Engineer: The target is a DUF1284 domain-containing protein from Vibrio sp. SS-MA-C1-2.

Target sequence: MIKLRPHHLLCCLTFSGKGYTQAFIDNYYQIIGRLKKQEKVKIVASPDDICSPVCQDKSHHCFESRITARDQAVLEDFERYTDLHLKVDSIIEPNLLFNDEIQKFFKQDLIRTGCIDCQWKDLCDLEAENNFSSAVLNRKEV

Starting minibinder: SQFERDLREIERMREEVKQAIRNGDLERARRLFRELFIKAKGLSPELKAIVIPFMGEIIIMMEAAQ

Backbone model:
Amino acid sequence: MIKLRPHHLLCCLTFSGKGYTQAFIDNYYQIIGRLKKQEKVKIVASPDDICSPVCQDKSHHCFESRITARDQAVLEDFERYTDLHLKVDSIIEPNLLFNDEIQKFFKQDLIRTGCIDCQWKDLCDLEAENNFSSAVLNRKEV
Amino acid sequence: SQFERDLREIERMREEVKQAIRNGDLERARRLFRELFIKAKGLSPELKAIVIPFMGEIIIMMEAAQ
Repeated sequence: MIKLRPHHLLCCLTFSGKGYTQAFIDNYYQIIGRLKKQEKVKIVASPDDICSPVCQDKSHHCFESRITARDQAVLEDFERYTDLHLKVDSIIEPNLLFNDEIQKFFKQDLIRTGCIDCQWKDLCDLEAENNFSSAVLNRKEV
Repeated sequence: SQFERDLREIERMREEVKQAIRNGDLERARRLFRELFIKAKGLSPELKAIVIPFMGEIIIMMEAAQ
């Protein structure tokens, strides 16, 4: 089961292979591969499987109030625009989180309240405008 | 071709942002990064896909310089 914090639901849509360290990038690719195989997701508060290998033993950055607020904003947006009813400890199939409808809401800026102060926002905007064509999640396994 | 001209332009803009970061001029780097983003919005899908990794590289460089 893959553990994801709420704002990483959005980051997975746009991850294109760039990140702070090679270890982070390698782990991210592995998580995306498991999502593509439809391994179930558990919504968690912190830490999650994307950031835990590079967080320094329950890093205080992973628990900062601004990051927790970002997670809450994502949950509220999903409640507003989807019938998923996501909360901490929800278990859900990836195809309900990562599909054309969710990408459409992303492009329409309906579920991006949590992205407002993100330094990656412009990159994610361009990725969405390019129909997620560079996103690892949208690449087919050959 | 227009594609090749645009490619040279975005590569030039990429290097200009990187040079501003190396010089410690982060305000200029942020402005030039925004210009690169705005330029990219008007480009073909293929060129957008090239700019995206440039933007990722720059974001990481700006974070390291703070």

Analyst: All structures and binding effects here come from computation, not measurement.

Engineer: What does I52V/E63Q do in the binder's helix 3?

Analyst: It underperforms the starting sequence in silico. The shorter valine keeps target L123 and L126 but no longer reaches E127. Glutamine preserves the hydrogen bond to target Q119 and adds packing against it and Y20. The lost reach may outweigh that gain, though removing the charge at 63 could also matter.

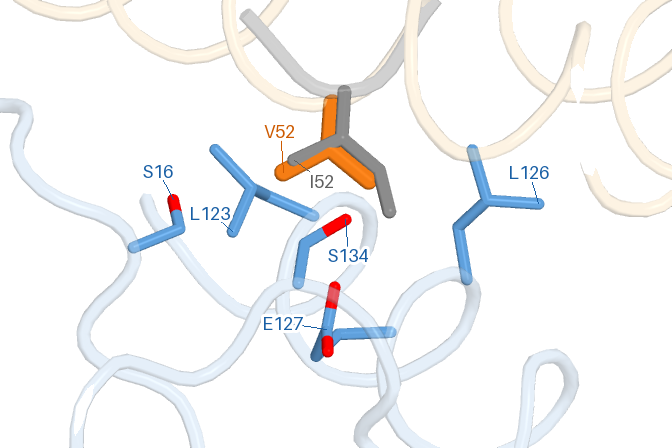
I52V near target L123, L126 and E127, with the old side chain gray, the new one orange and target residues blue. The close-ups each come from a single predicted structure, whose polar contacts are dashed; the description keeps to bonds found in a majority of the models.

Engineer: And F37Y/K48R/V51I, across helices 2 and 3?

Analyst: That is expected to hurt greatly. Tyrosine lies against target D122 and D125, as phenylalanine does, but binder position 48 loses target E129, and position 51 now only grazes target L126. Looser packing there may be responsible, despite added contact between binder E63 and target Q119.

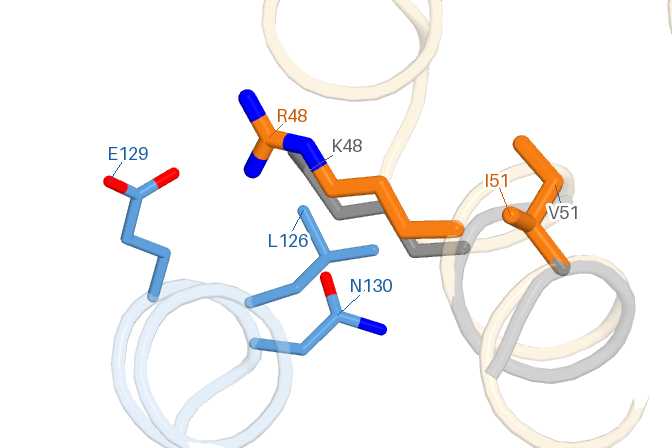
K48R/V51I beside target L126, E129 and N130.

Engineer: How does M55S/I59L/I60V fare?

Analyst: It is expected to be a much weaker binder. In the parent sequence, these helix 3 residues cover target G19, Q119, W120, D122 and L123. The variant cannot be placed reliably, but serine and valine both remove nonpolar bulk, which may leave that patch poorly covered.

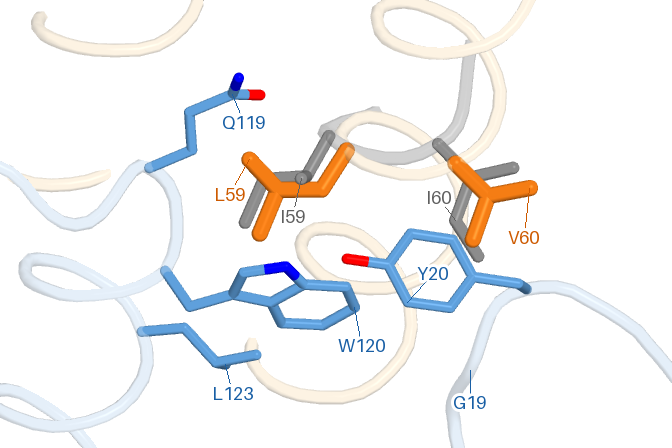
I59L/I60V with target G19, Q119, W120 and L123.

Engineer: What about V51W/I59L/E63L, on the same helix?

Analyst: It is computed to be highly unfavorable, and no dependable binding mode emerges. Tryptophan may be too large for valine's place against target L126, while leucine at 63 cannot make glutamate's side-chain hydrogen bond to target Q119.

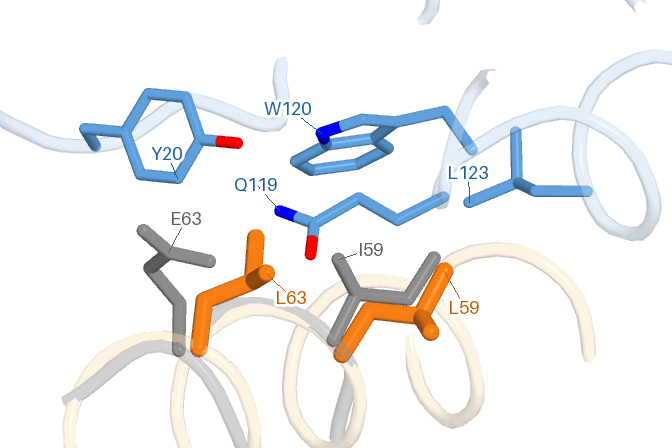
I59L/E63L overlaid on the parent pose, near target Y20, Q119, W120 and L123.

Engineer: What happens with F37R/A49G/V51I?

Analyst: It performs about the same in silico, so the parent sequence stays. Binder R37 forms a salt bridge with target D122 while binder R34 loses its own, plausibly an even trade. Position 49 still only brushes target N130 and S134. Isoleucine at 51 packs against target L126 here, so it seems tolerable in some settings.

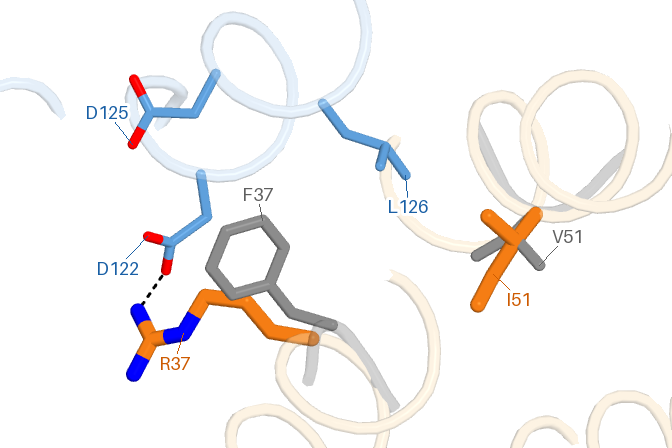
F37R/V51I alongside target D122, D125 and L126.

Engineer: How about K41M/I52L/I59R?

Analyst: It underperforms badly in silico, and its placement is uncertain. The parent's K41, on helix 2, hardly reaches the target, but both isoleucines rest on target L123, with binder I59 also against target W120. A charge in that greasy patch could be costly, as could leucine's different branching at 52.

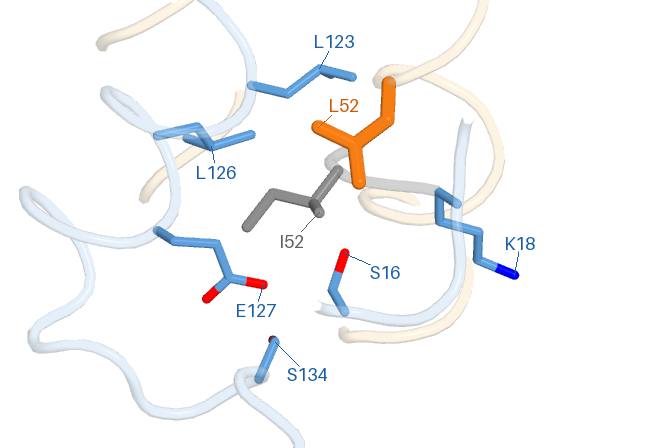
I52L among target L123, L126 and E127.

Engineer: And I52A/I59V/I60V?

Analyst: A far weaker binder is expected. The three isoleucines form a ridge on helix 3 that meets target residues including W120, L123 and L126. There is no trustworthy model of the new contacts, but shortening all three probably leaves gaps, even though the ridge stays nonpolar.

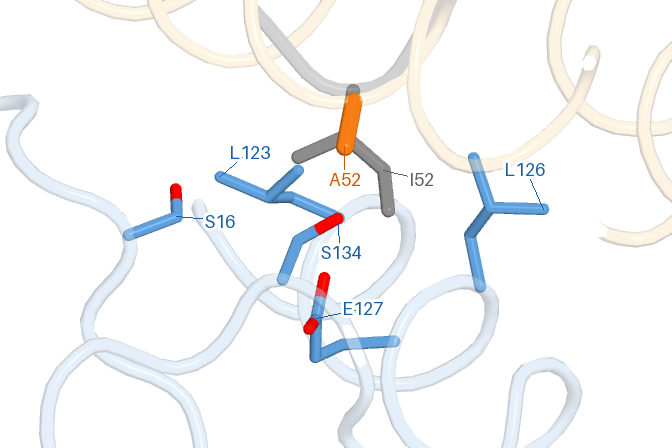
I52A facing target L123, L126 and E127.

Engineer: What comes of R34M/K41M/P45N?

Analyst: These mutations are expected to hurt severely, leaving no clear docking position. The methionines remove two positive charges facing an acidic surface, including the salt bridge partner of target D122. Replacing the rigid proline in helix 3 might also disturb its backbone hydrogen bond to target N130.

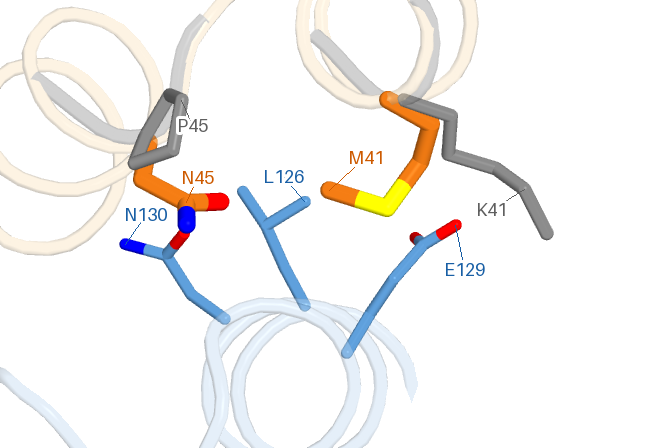
K41M/P45N superimposed on the parent pose, by target L126, E129 and N130.

Engineer: Where does F37S/P45R/I52M land?

Analyst: It is computed to be strongly unfavorable. Serine is probably too small to replace the ring lying on target D122 and D125. The other mutations put flexible side chains where proline meets target N130 and isoleucine meets target L123, L126 and E127. The complex is too uncertain to show which matters.

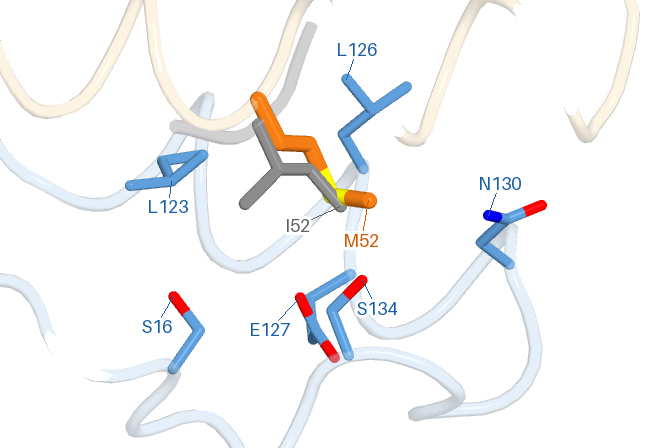
I52M near target L123, L126, E127 and N130.

Engineer: What is predicted for K48S/M55E/I59W?

Analyst: It underperforms by a wide margin in silico, without a settled pose. Glutamate at 55 would put a negative charge beside target D122 and the nonpolar L123. Serine likely gives up lysine's packing on target L126, E129 and N130, and tryptophan may crowd target W120.

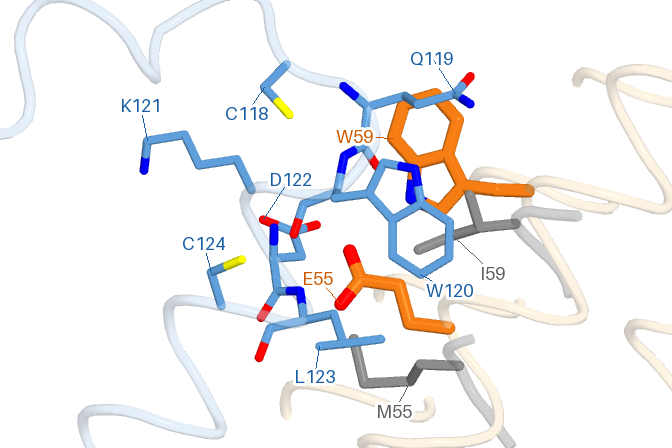
M55E/I59W laid onto the parent pose, with target Q119, W120, D122 and L123.

Engineer: And F37I/A40K, both on helix 2?

Analyst: This variant is expected to be a much weaker binder, and its contacts cannot be assigned. The parent's small A40 sits against target L126, where a long, charged lysine may not fit. Isoleucine also lacks the flat face that phenylalanine presents to target D122 and D125.

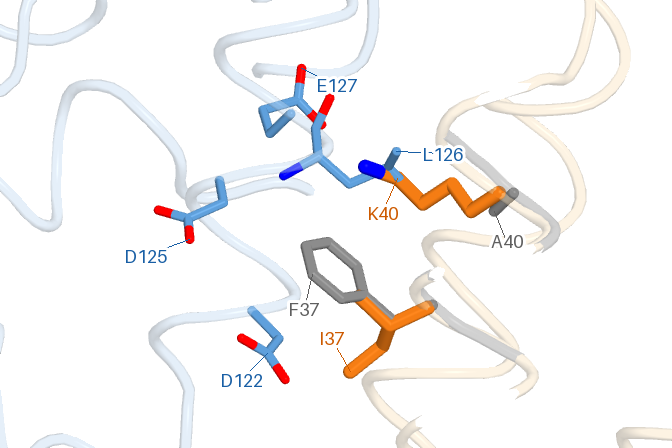
F37I/A40K overlaid on the parent pose, beside target D122, D125 and L126.

Engineer: How does R34E/I59H compare?

Analyst: The pair is computed to be very unfavorable, with no convincing bound arrangement. Reversing the charge at 34 could turn a salt bridge with target D122 into repulsion. Histidine, more polar than isoleucine, may also suit target W120 and L123 poorly.

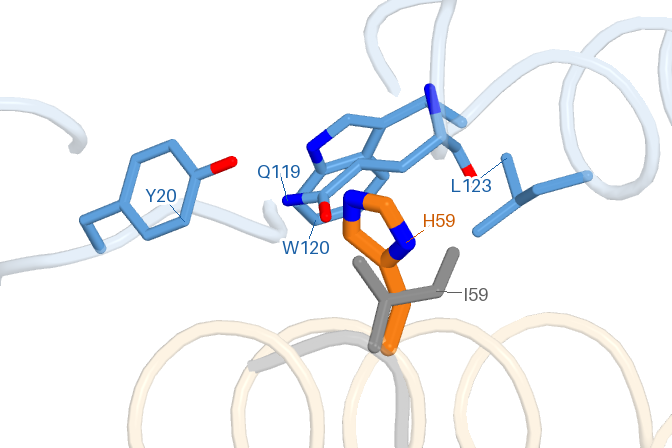
I59H superimposed on the parent pose, near target Q119, W120 and L123.

Engineer: What about I10V/R34H/K41R?

Analyst: It outperforms the parent sequence in silico, and all three mutations carry forward. Where lysine only skims target L126 and E129, arginine's longer reach allows a salt bridge with E129. Histidine at 34 trades the salt bridge with target D122 for a hydrogen bond, and binder E63 gains packing on target Q119. Position 10, in helix 1, has no consistent target contact before or after. The new salt bridge is a plausible cause, but no variant isolates it.

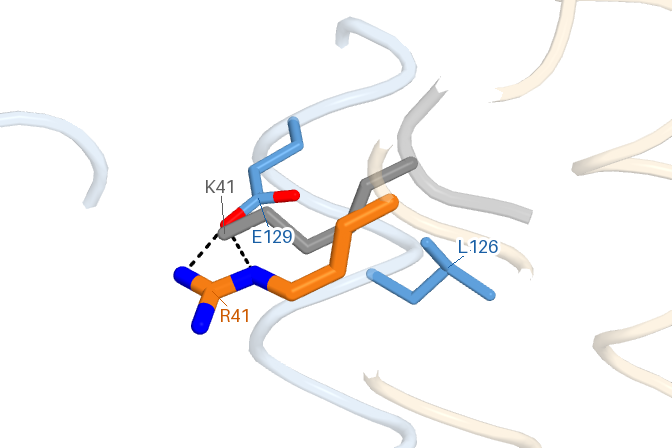
K41R with target L126 and E129.

Engineer: On that parent sequence, what does A40W/M55L do?

Analyst: It is expected to hurt substantially, and the binder finds no reliable position. Tryptophan at 40 probably collides with target L126. Branched leucine may also fit against target D122 and L123 less well than flexible methionine.

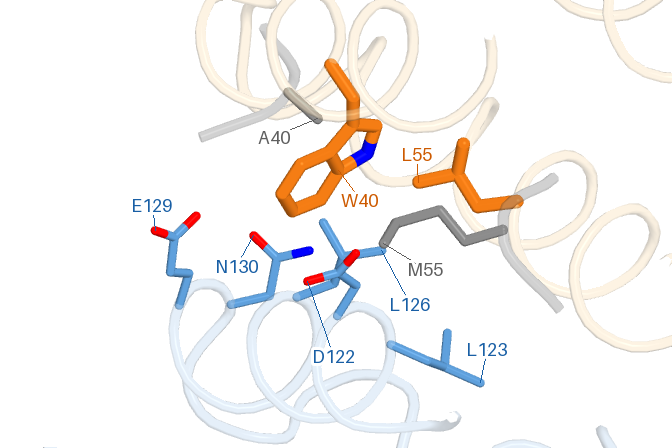
A40W/M55L near target D122, L123 and L126.

Engineer: And F37H/R41H/M55T?

Analyst: In silico it underperforms heavily, with the binding geometry unresolved. Histidine is short and mostly neutral, so it is unlikely to keep arginine's salt bridge to target E129. Smaller, more polar residues at 37 and 55 may also erode packing across target D122, L123, D125 and L126.

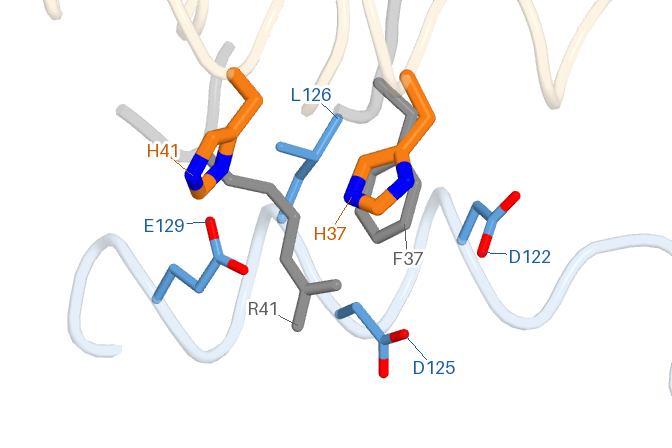
F37H/R41H beside target D122, D125, L126 and E129.

Engineer: How does A40G/E57D fare?

Analyst: It is expected to be a stronger binder and becomes the parent sequence. On helix 3, glutamate at 57 has no lasting target contact, whereas the shorter aspartate packs against target K18 and forms a salt bridge with it. Glycine at 40 gives up most contact with target L126, and binder E63 loses its packing on target Q119. The new charge pair may outweigh those losses, or glycine may relieve crowding; the effects are not separated.

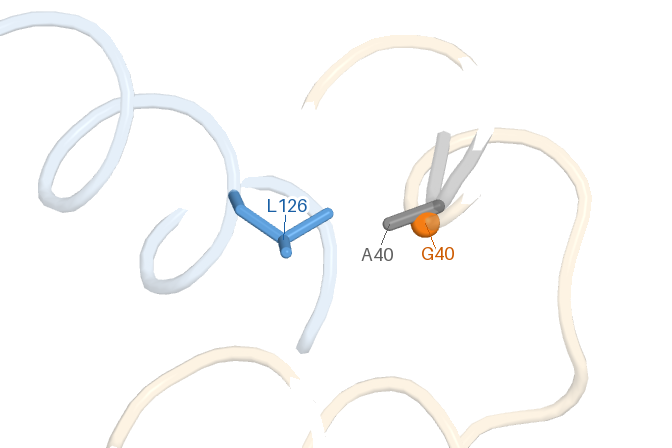
A40G next to target L126.

Engineer: What happens with I52Q/G56R?

Analyst: It is computed to be sharply unfavorable, and no credible complex results. Glutamine brings a polar group to isoleucine's place against target L123 and L126. One turn along helix 3, binder G56 lightly touches target K18, W120 and L123, where arginine could clash or be repelled by the lysine.

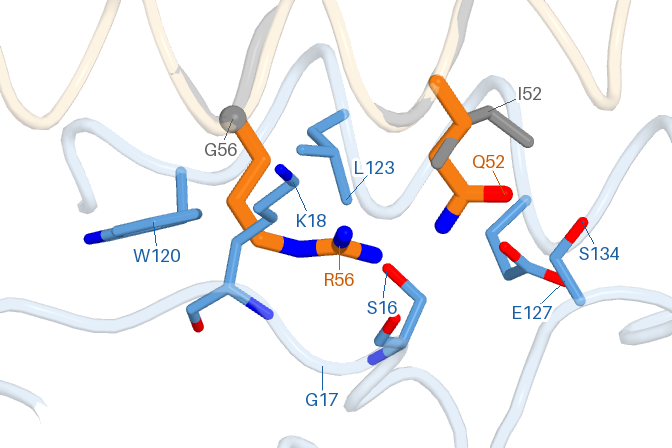
I52Q/G56R laid onto the parent pose, among target K18, W120, L123 and E127.

Engineer: Which design is best overall?

Analyst: The one carrying I10V/R34H/A40G/K41R/E57D, which far outperforms the start in silico and has a confidently predicted interface.

Its sequence: SQFERDLREVERMREEVKQAIRNGDLERARRLFHELFIKGRGLSPELKAIVIPFMGDIIIMMEAAQ

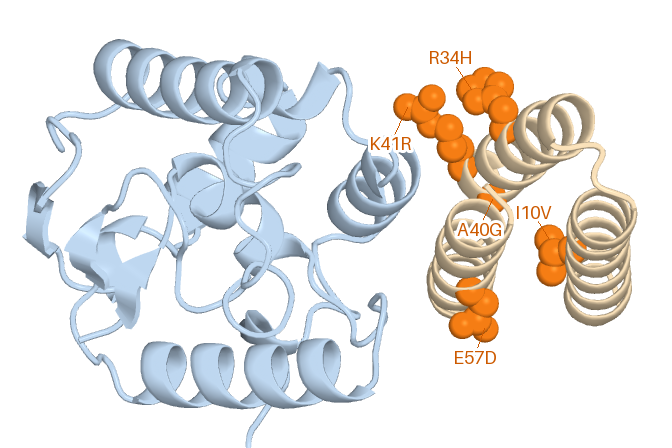
The whole final complex, with the target pale blue, the binder pale orange and side chains that differ from the start as orange spheres.

Engineer: What does this target want from a binder?

Analyst: The predictions favor a closely fitted nonpolar face over target W120, L123 and L126, supplied by binder V51, I52, M55, I59 and I60 on helix 3 and the aromatic F37 on helix 2. Around it, they favor complementary charges: binder R41 for target E129 and binder D57 for target K18. Binder E63 hydrogen bonds to target Q119, the backbone of binder P45 does so to target N130, and the long side chain of binder K48 lies along target L126 and N130.

They favor keeping binder positions 40 and 56 small, and disfavor variants that shrink the nonpolar face, put polar or charged groups at 52, 55 or 59, or set an acid opposite target D122. Because every variant combines mutations, these preferences for individual positions remain inferences.